Student: The target is a TusA-family sulfurtransferase from a Tissierellia bacterium, and the binder is an antibody Fv.

Target sequence: MMEVDVRGLSCPEPVMQVAAAIRSGAEEIVVLLSEAHSVANVKNYAIEHGYRVREATKGFDYLLTLEK

Starting Fv: VH: EVQLQESGPGLVKPSQSLSLTCTVTGYSSTRLYSLNWLRQLPGNKLEWMGYIFYDGSTNYNPSLKRRISITRDTSKNQFFLQLNSVTTEDTATYYCAREDLRLLGGMDYWGQGTSVTVSS VL: DIQMTQTTSSLSASLGDRVTISCRASQDISGELNWYQQKPDGTVKLLIYYGDSLESGVPSRFSGSGSGTDYSLTISNLDQDDIATYFCQQSGSSAYTFGGGTKLEIK

Where is the site?

Tutor: Mostly on the target's strands, where hydrophobic Val30, Leu32 and Leu63 mix with charged Glu3, Arg54 and Lys58, plus loop residues such as Arg7 and Phe60. Numbering is sequential along each chain. Binder residues carry VH or VL, and the rest are the target's. All structures and binding changes here are computed, with no measurement to confirm them. Each mutant is built on and compared with the baseline, the best design so far.

Student: What does valine in place of VH Arg102 do?

Tutor: Predicted affinity decreases sharply. The arginine rests against Met1, while the mutant has no reliable docked position. Losing that contact hardly explains so large an effect.

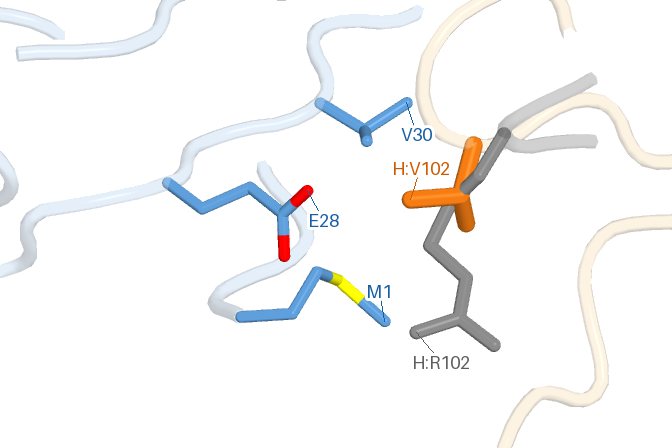
Valine in place of VH Arg102 near Met1, Glu28 and Val30, with the old side chain gray, the new one orange and target residues blue. Here and below, any dashes link polar atoms that lie close in one sampled model; some don't hold up in repeat predictions, and the text doesn't count them.

Student: And phenylalanine in place of VH Leu104?

Tutor: It is predicted to bind worse. Both residues lie against Arg54, Ala56, Leu63 and Thr65, and the mutant even adds contacts elsewhere. Perhaps a rigid ring fits this patch less well than leucine.

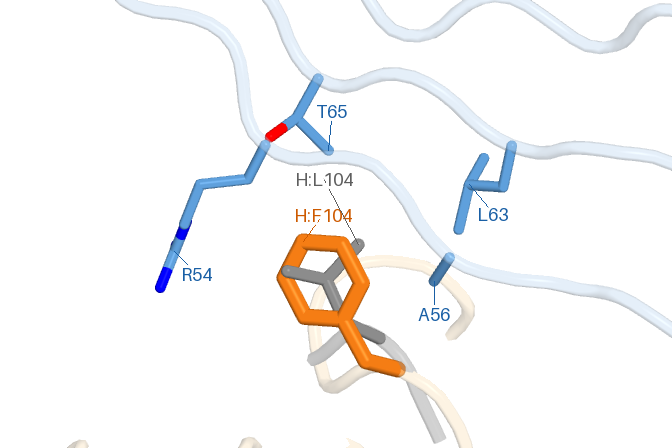
Phenylalanine in place of VH Leu104, with Arg54, Ala56, Leu63 and Thr65.

Student: What about serine in place of VH Thr30, glutamine in place of VL Glu32 and leucine in place of VL Ser94?

Tutor: Computed binding goes up, and this becomes the baseline. VH Ser30 hydrogen-bonds to Glu3, as the backbones of VH Arg31 and VH Leu32 now do. VL Gln32 keeps a bond to the Thr57 backbone, and VL Leu94 touches Gly59 but loses Phe60. Engaging Glu3 may outweigh the losses, though no single substitution can be credited.

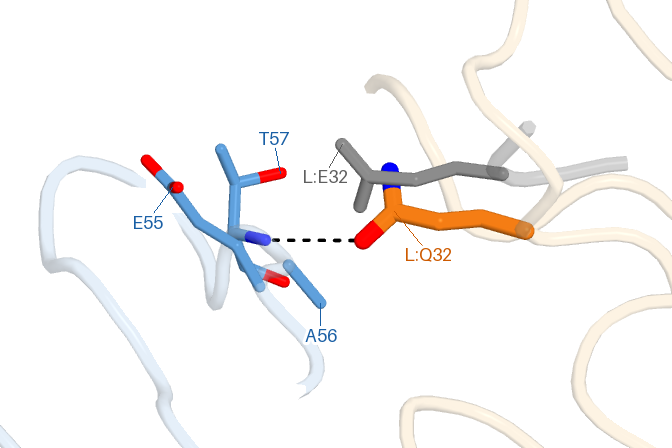
Glutamine in place of VL Glu32, with Glu55, Ala56 and Thr57.

Student: Suppose we put asparagine in place of VH Ser29, histidine in place of VH Arg31 and aspartate in place of VH Tyr51?

Tutor: The modelled interface deteriorates badly, leaving no dependable arrangement. In the baseline, VH Ser29 grazes Glu3, the VH Arg31 backbone bonds to it, and VH Tyr51 lies against Lys58. Aspartate offers lysine an opposite charge but may not replace the ring's packing.

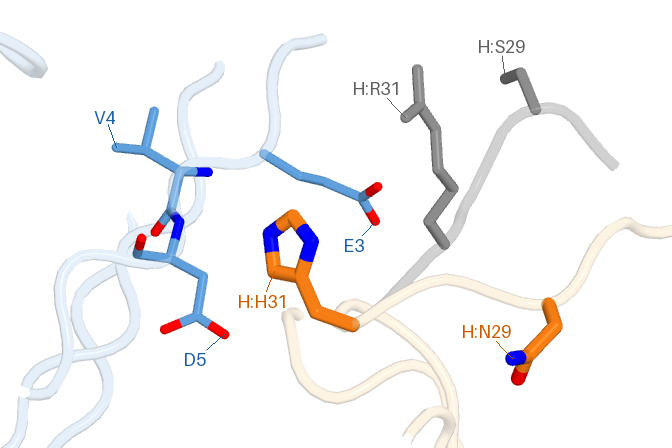
Histidine in place of VH Arg31 and asparagine in place of VH Ser29, overlaid on the baseline pose near Glu3, Val4 and Asp5.

Student: How about glutamate in place of VH Ser34, asparagine in place of VL Gln32 and leucine in place of VL Gly92?

Tutor: This is computed to be highly unfavorable, and the docking is uncertain. VH Ser34 normally bonds to Lys58, and both VL residues bond to Thr57. Changing side-chain lengths together may upset that geometry.

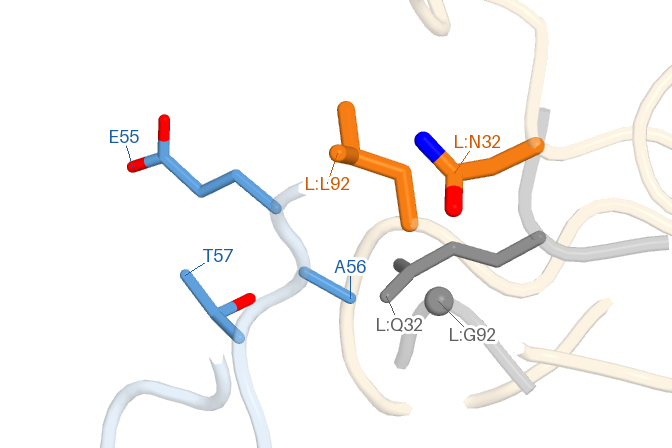
Asparagine in place of VL Gln32 and leucine in place of VL Gly92, near Glu55, Ala56 and Thr57.

Student: And lysine in place of both VH Arg31 and VH Leu32, with glutamine in place of VH Glu99?

Tutor: It is predicted to bind far worse, with no trustworthy placement. The first two positions hold Glu3 through their backbones, and VH Glu99 forms a salt bridge with Lys58. Neutral glutamine cannot keep that charge pairing, which is one plausible cause.

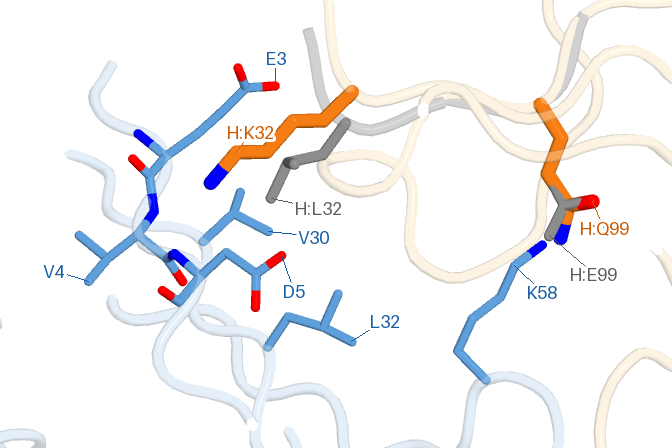
Lysine in place of VH Leu32 and glutamine in place of VH Glu99, overlaid on the baseline pose near Glu3, Val30, Leu32 and Lys58.

Student: What happens with phenylalanine in place of VH Leu32, serine in place of VH Asp100 and glycine in place of VL Ser93?

Tutor: Predicted affinity increases, so all three carry forward. The ring keeps leucine's contacts with Glu3 and spreads onto Val4, Asp5, Val30 and the target's Leu32. Serine removes a negative charge beside Glu3, while VL position 93 makes no lasting contact either way. VH Arg102 also gains a salt bridge with Glu28. Broader packing and less repulsion probably both help.

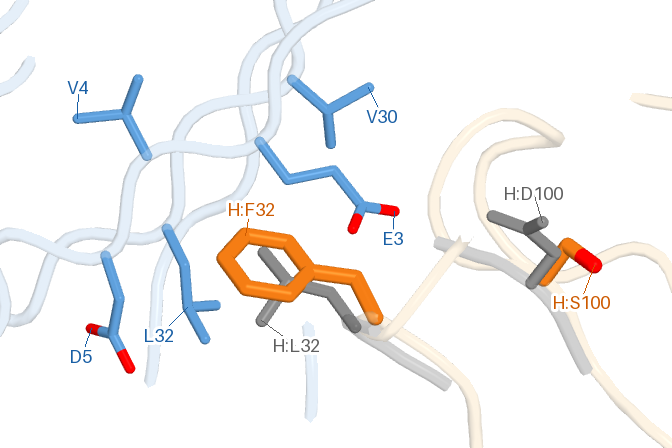
Phenylalanine in place of VH Leu32 and serine in place of VH Asp100, with Glu3, Val4, Asp5, Val30 and Leu32.

Student: What of aspartate in place of VH Tyr51, tyrosine in place of VH Leu101 and glycine in place of VL Asp52?

Tutor: Computed binding goes down steeply, and no convincing complex emerges. VL Asp52 has no stable contact to lose, but both VH residues flank Lys58, with VH Leu101 also touching Leu63. Removing one ring and adding another may spoil that fit.

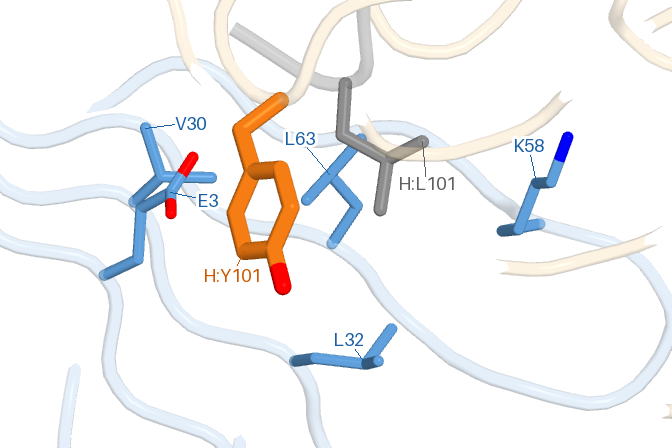
Tyrosine in place of VH Leu101, overlaid on the baseline pose near Leu32, Lys58 and Leu63.

Student: And serine in place of VH Leu101, alone?

Tutor: The substitution is computed to be strongly unfavorable. Serine gives up the packing against Lys58 and Leu63 and bonds to Glu3, while VH Ser30, VH Arg31 and VH Phe32 lose their bonds to Glu3. Leucine seems both to fill a hydrophobic space and to keep the neighboring loop seated.

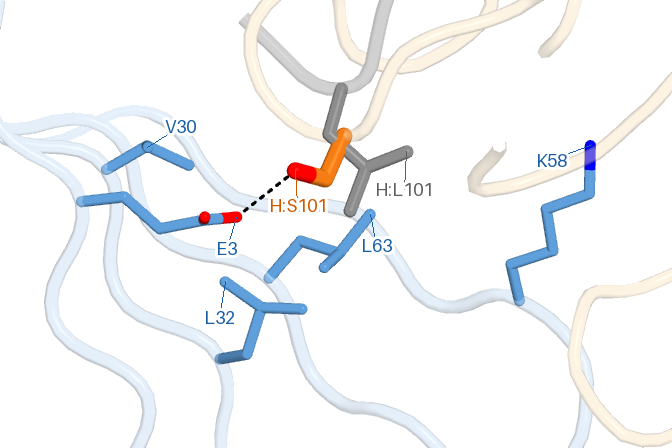
Serine in place of VH Leu101, with Glu3, Lys58 and Leu63.

Student: How does the mutant fare with arginine in place of VH Ser29, glycine in place of VH Ser34 and isoleucine in place of VL Leu94?

Tutor: Predicted affinity decreases. Arginine only brushes Met1 and Glu3, and isoleucine keeps the baseline's contacts with Gly59 and Phe60. Glycine lacks the hydroxyl that bonds to Lys58, making it the likeliest cause.

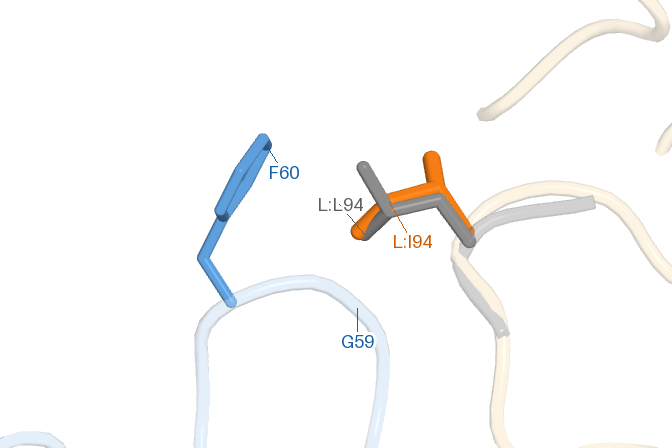
Isoleucine in place of VL Leu94, with Gly59 and Phe60.

Student: What about threonine in place of VH Ser30, leucine in place of VH Phe32 and tryptophan in place of VL Tyr96?

Tutor: The modelled interface deteriorates. Threonine loses serine's bond to Glu3, leucine withdraws from the ring's wider patch, and tryptophan loses the hydrogen bond that VL Tyr96 makes to Lys58. A new salt bridge from VL Asp52 to Arg54 apparently fails to compensate.

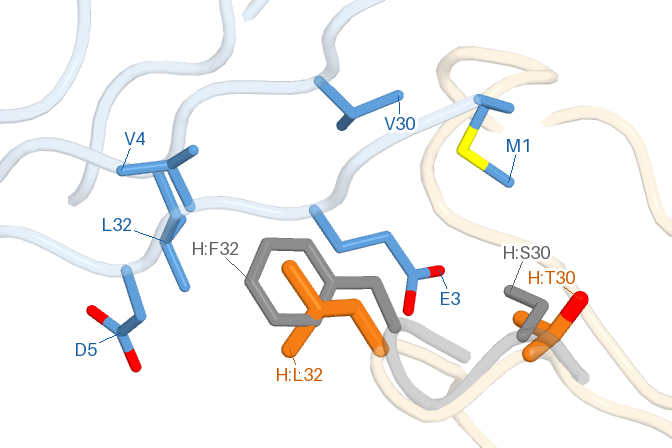
Leucine in place of VH Phe32 and threonine in place of VH Ser30, with Glu3, Val4, Asp5, Val30 and Leu32.

Student: Take glutamate in place of VH Asp55, glycine in place of VH Arg102 and phenylalanine in place of VH Leu104.

Tutor: That mutant is predicted to bind worse. Glutamate preserves the salt bridge with Arg7, but glycine gives up the one with Glu28, along with packing on Met1 and Val30. Phenylalanine covers leucine's patch, yet was computed to be unfavorable alone, so both may contribute.

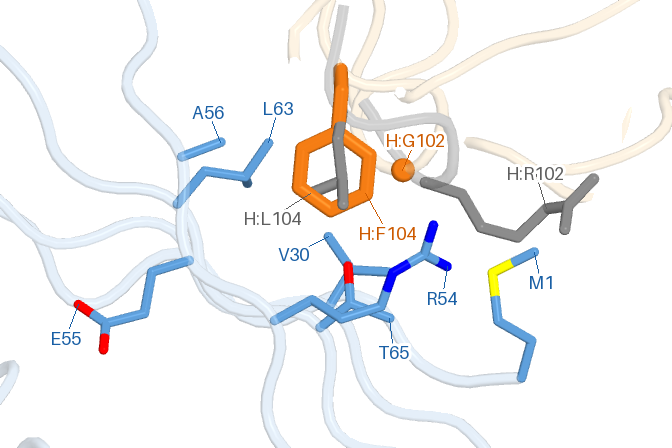
Phenylalanine in place of VH Leu104 and glycine in place of VH Arg102, with Met1, Val30, Arg54 and Leu63.

Student: And tryptophan in place of VH Leu35?

Tutor: It is predicted to bind better and becomes the baseline. The contacts don't explain this: neither residue steadily touches the target, and VH Ser30 loses its bond to Glu3. Tryptophan might support the loops from within the antibody.

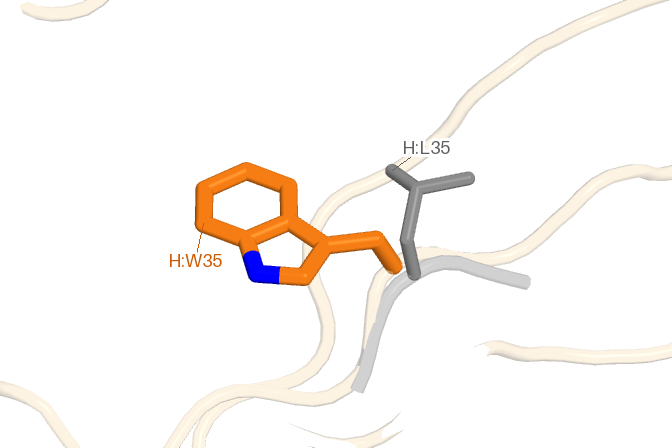
Tryptophan in place of VH Leu35, with no target residue close enough to draw.

Student: What follows from lysine in place of VH Tyr54, aspartate in place of VH Leu104 and glutamine in place of VL Ser53?

Tutor: Computed binding goes down. Lysine loses the tyrosine's hydrogen bond, which by now goes to Asp5, and glutamine loses serine's bond to Arg54. Aspartate forms a salt bridge with Arg54 but leaves Leu63 and Thr65. The new charge pair seems insufficient to repay these losses.

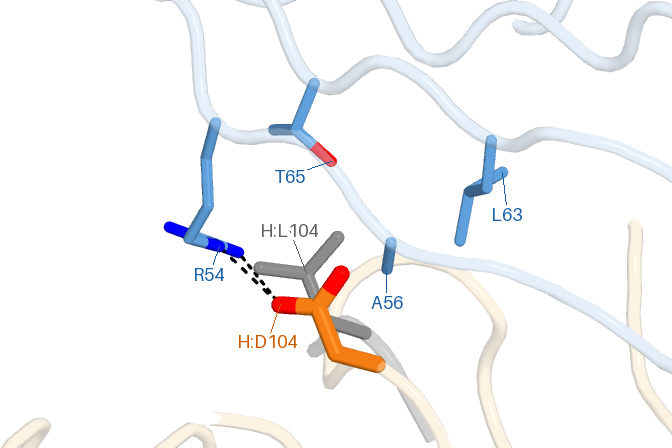
Aspartate in place of VH Leu104, with Arg54, Ala56, Leu63 and Thr65.

Student: How about glycine in place of VL Leu94?

Tutor: Predicted affinity is essentially unchanged, and the baseline stays. The contacts with Gly59 and Phe60 disappear, which suggests that they contribute little.

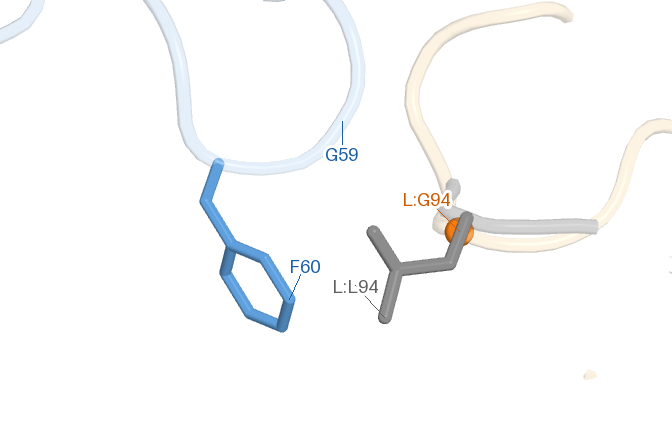
Glycine in place of VL Leu94, with Gly59 and Phe60.

Student: And glutamate in place of VH Tyr54, aspartate in place of VL Ser91 and isoleucine in place of VL Leu94?

Tutor: The combination is computed to be unfavorable. The VL contacts at those positions hardly change, but glutamate loses the bond to Asp5, whose negative charge may repel it. VH Arg102 also switches its salt bridge from Glu28 to Glu3, and VH Phe53 leaves Lys58.

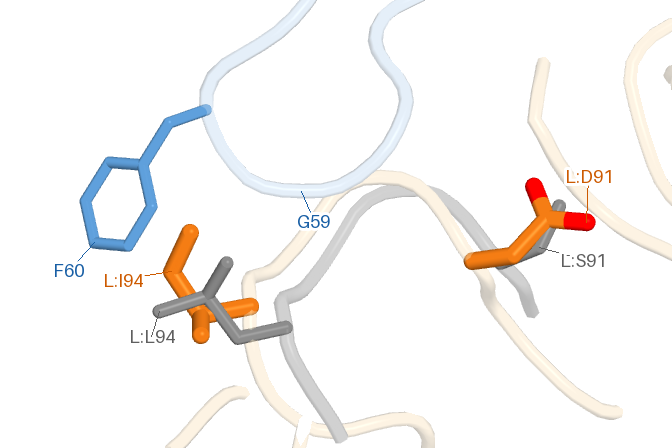
Isoleucine in place of VL Leu94 and aspartate in place of VL Ser91, with Gly59 and Phe60.

Student: What does arginine in place of VL Gly92 do?

Tutor: Computed binding stays about level, so glycine remains. Glycine only skims Thr57, whereas arginine leans on it and bonds to it through the backbone. There is apparently room here, but little to gain.

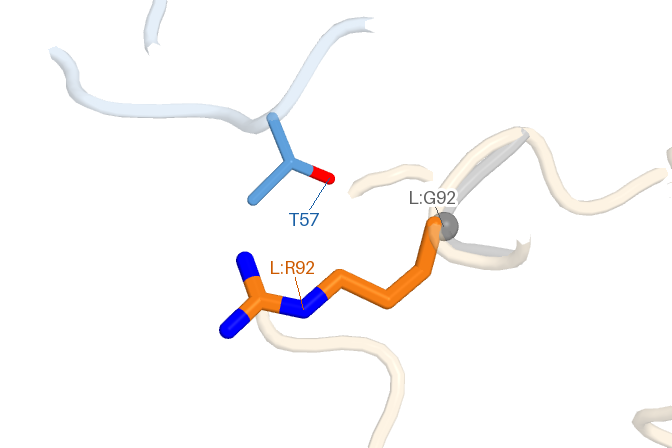
Arginine in place of VL Gly92, with Thr57.

Student: What about tyrosine in place of both VH Phe32 and VH Leu101, with aspartate in place of VH Leu104?

Tutor: Predicted affinity decreases drastically, and the binder has no well-defined position. The original residues cover the hydrophobic surface around Val30, Leu32 and Leu63. Hydroxyls and a charge may be costly to bury there, though their effects cannot be separated.

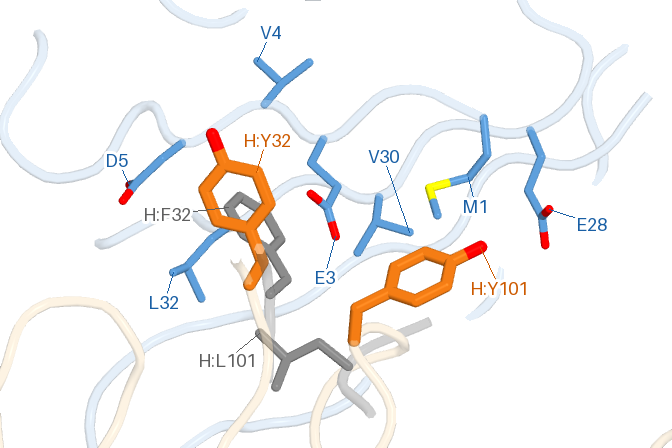
Tyrosine in place of VH Phe32 and VH Leu101, overlaid on the baseline pose near Glu3, Val30 and Leu32.

Student: Which design is best overall?

Tutor: The one carrying VH Ser30, Phe32, Trp35 and Ser100 with VL Gln32, Gly93 and Leu94. It is predicted to bind far better than the start, with a confidently modelled interface.

Final Fv: VH: EVQLQESGPGLVKPSQSLSLTCTVTGYSSSRFYSWNWLRQLPGNKLEWMGYIFYDGSTNYNPSLKRRISITRDTSKNQFFLQLNSVTTEDTATYYCARESLRLLGGMDYWGQGTSVTVSS VL: DIQMTQTTSSLSASLGDRVTISCRASQDISGQLNWYQQKPDGTVKLLIYYGDSLESGVPSRFSGSGSGTDYSLTISNLDQDDIATYFCQQSGGLAYTFGGGTKLEIK

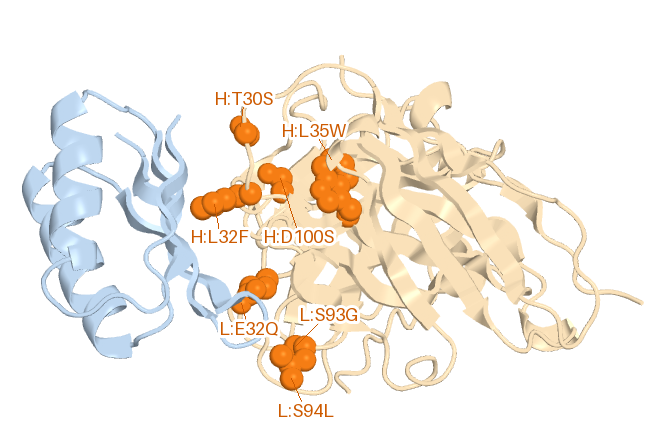
The final complex, with the target pale blue, the binder pale orange and side chains that differ from the start as orange spheres.

Student: So what does this target want from a binder?

Tutor: The predictions favor hydrophobic cover for its strands: phenylalanine at VH 32 over Val30 and Leu32, and leucines at VH 101 and VH 104 against Leu63. Behind the interface, they favor tryptophan at VH 35.

They also favor matched partners for the charges, although this evidence comes mostly from combined substitutions. Lys58 takes a salt bridge from VH Glu99, hydrogen bonds from VH Ser34 and VL Tyr96, and packing from VH Tyr51 and VH Phe53. Glu3 takes backbone bonds from VH 31 and VH 32, with neutral serine at VH 100. VH Arg102 pairs with Glu28, VH Asp55 with Arg7, VH Tyr54 with Asp5 and VL Ser53 with Arg54, while VL Gln32 bonds to Thr57.

VL 92 and VL 94 appear tolerant. The predictions argue against shortening VH Arg102, replacing either central leucine with a polar or aromatic residue, putting a charge at VH 54, or stripping Lys58 of its partners.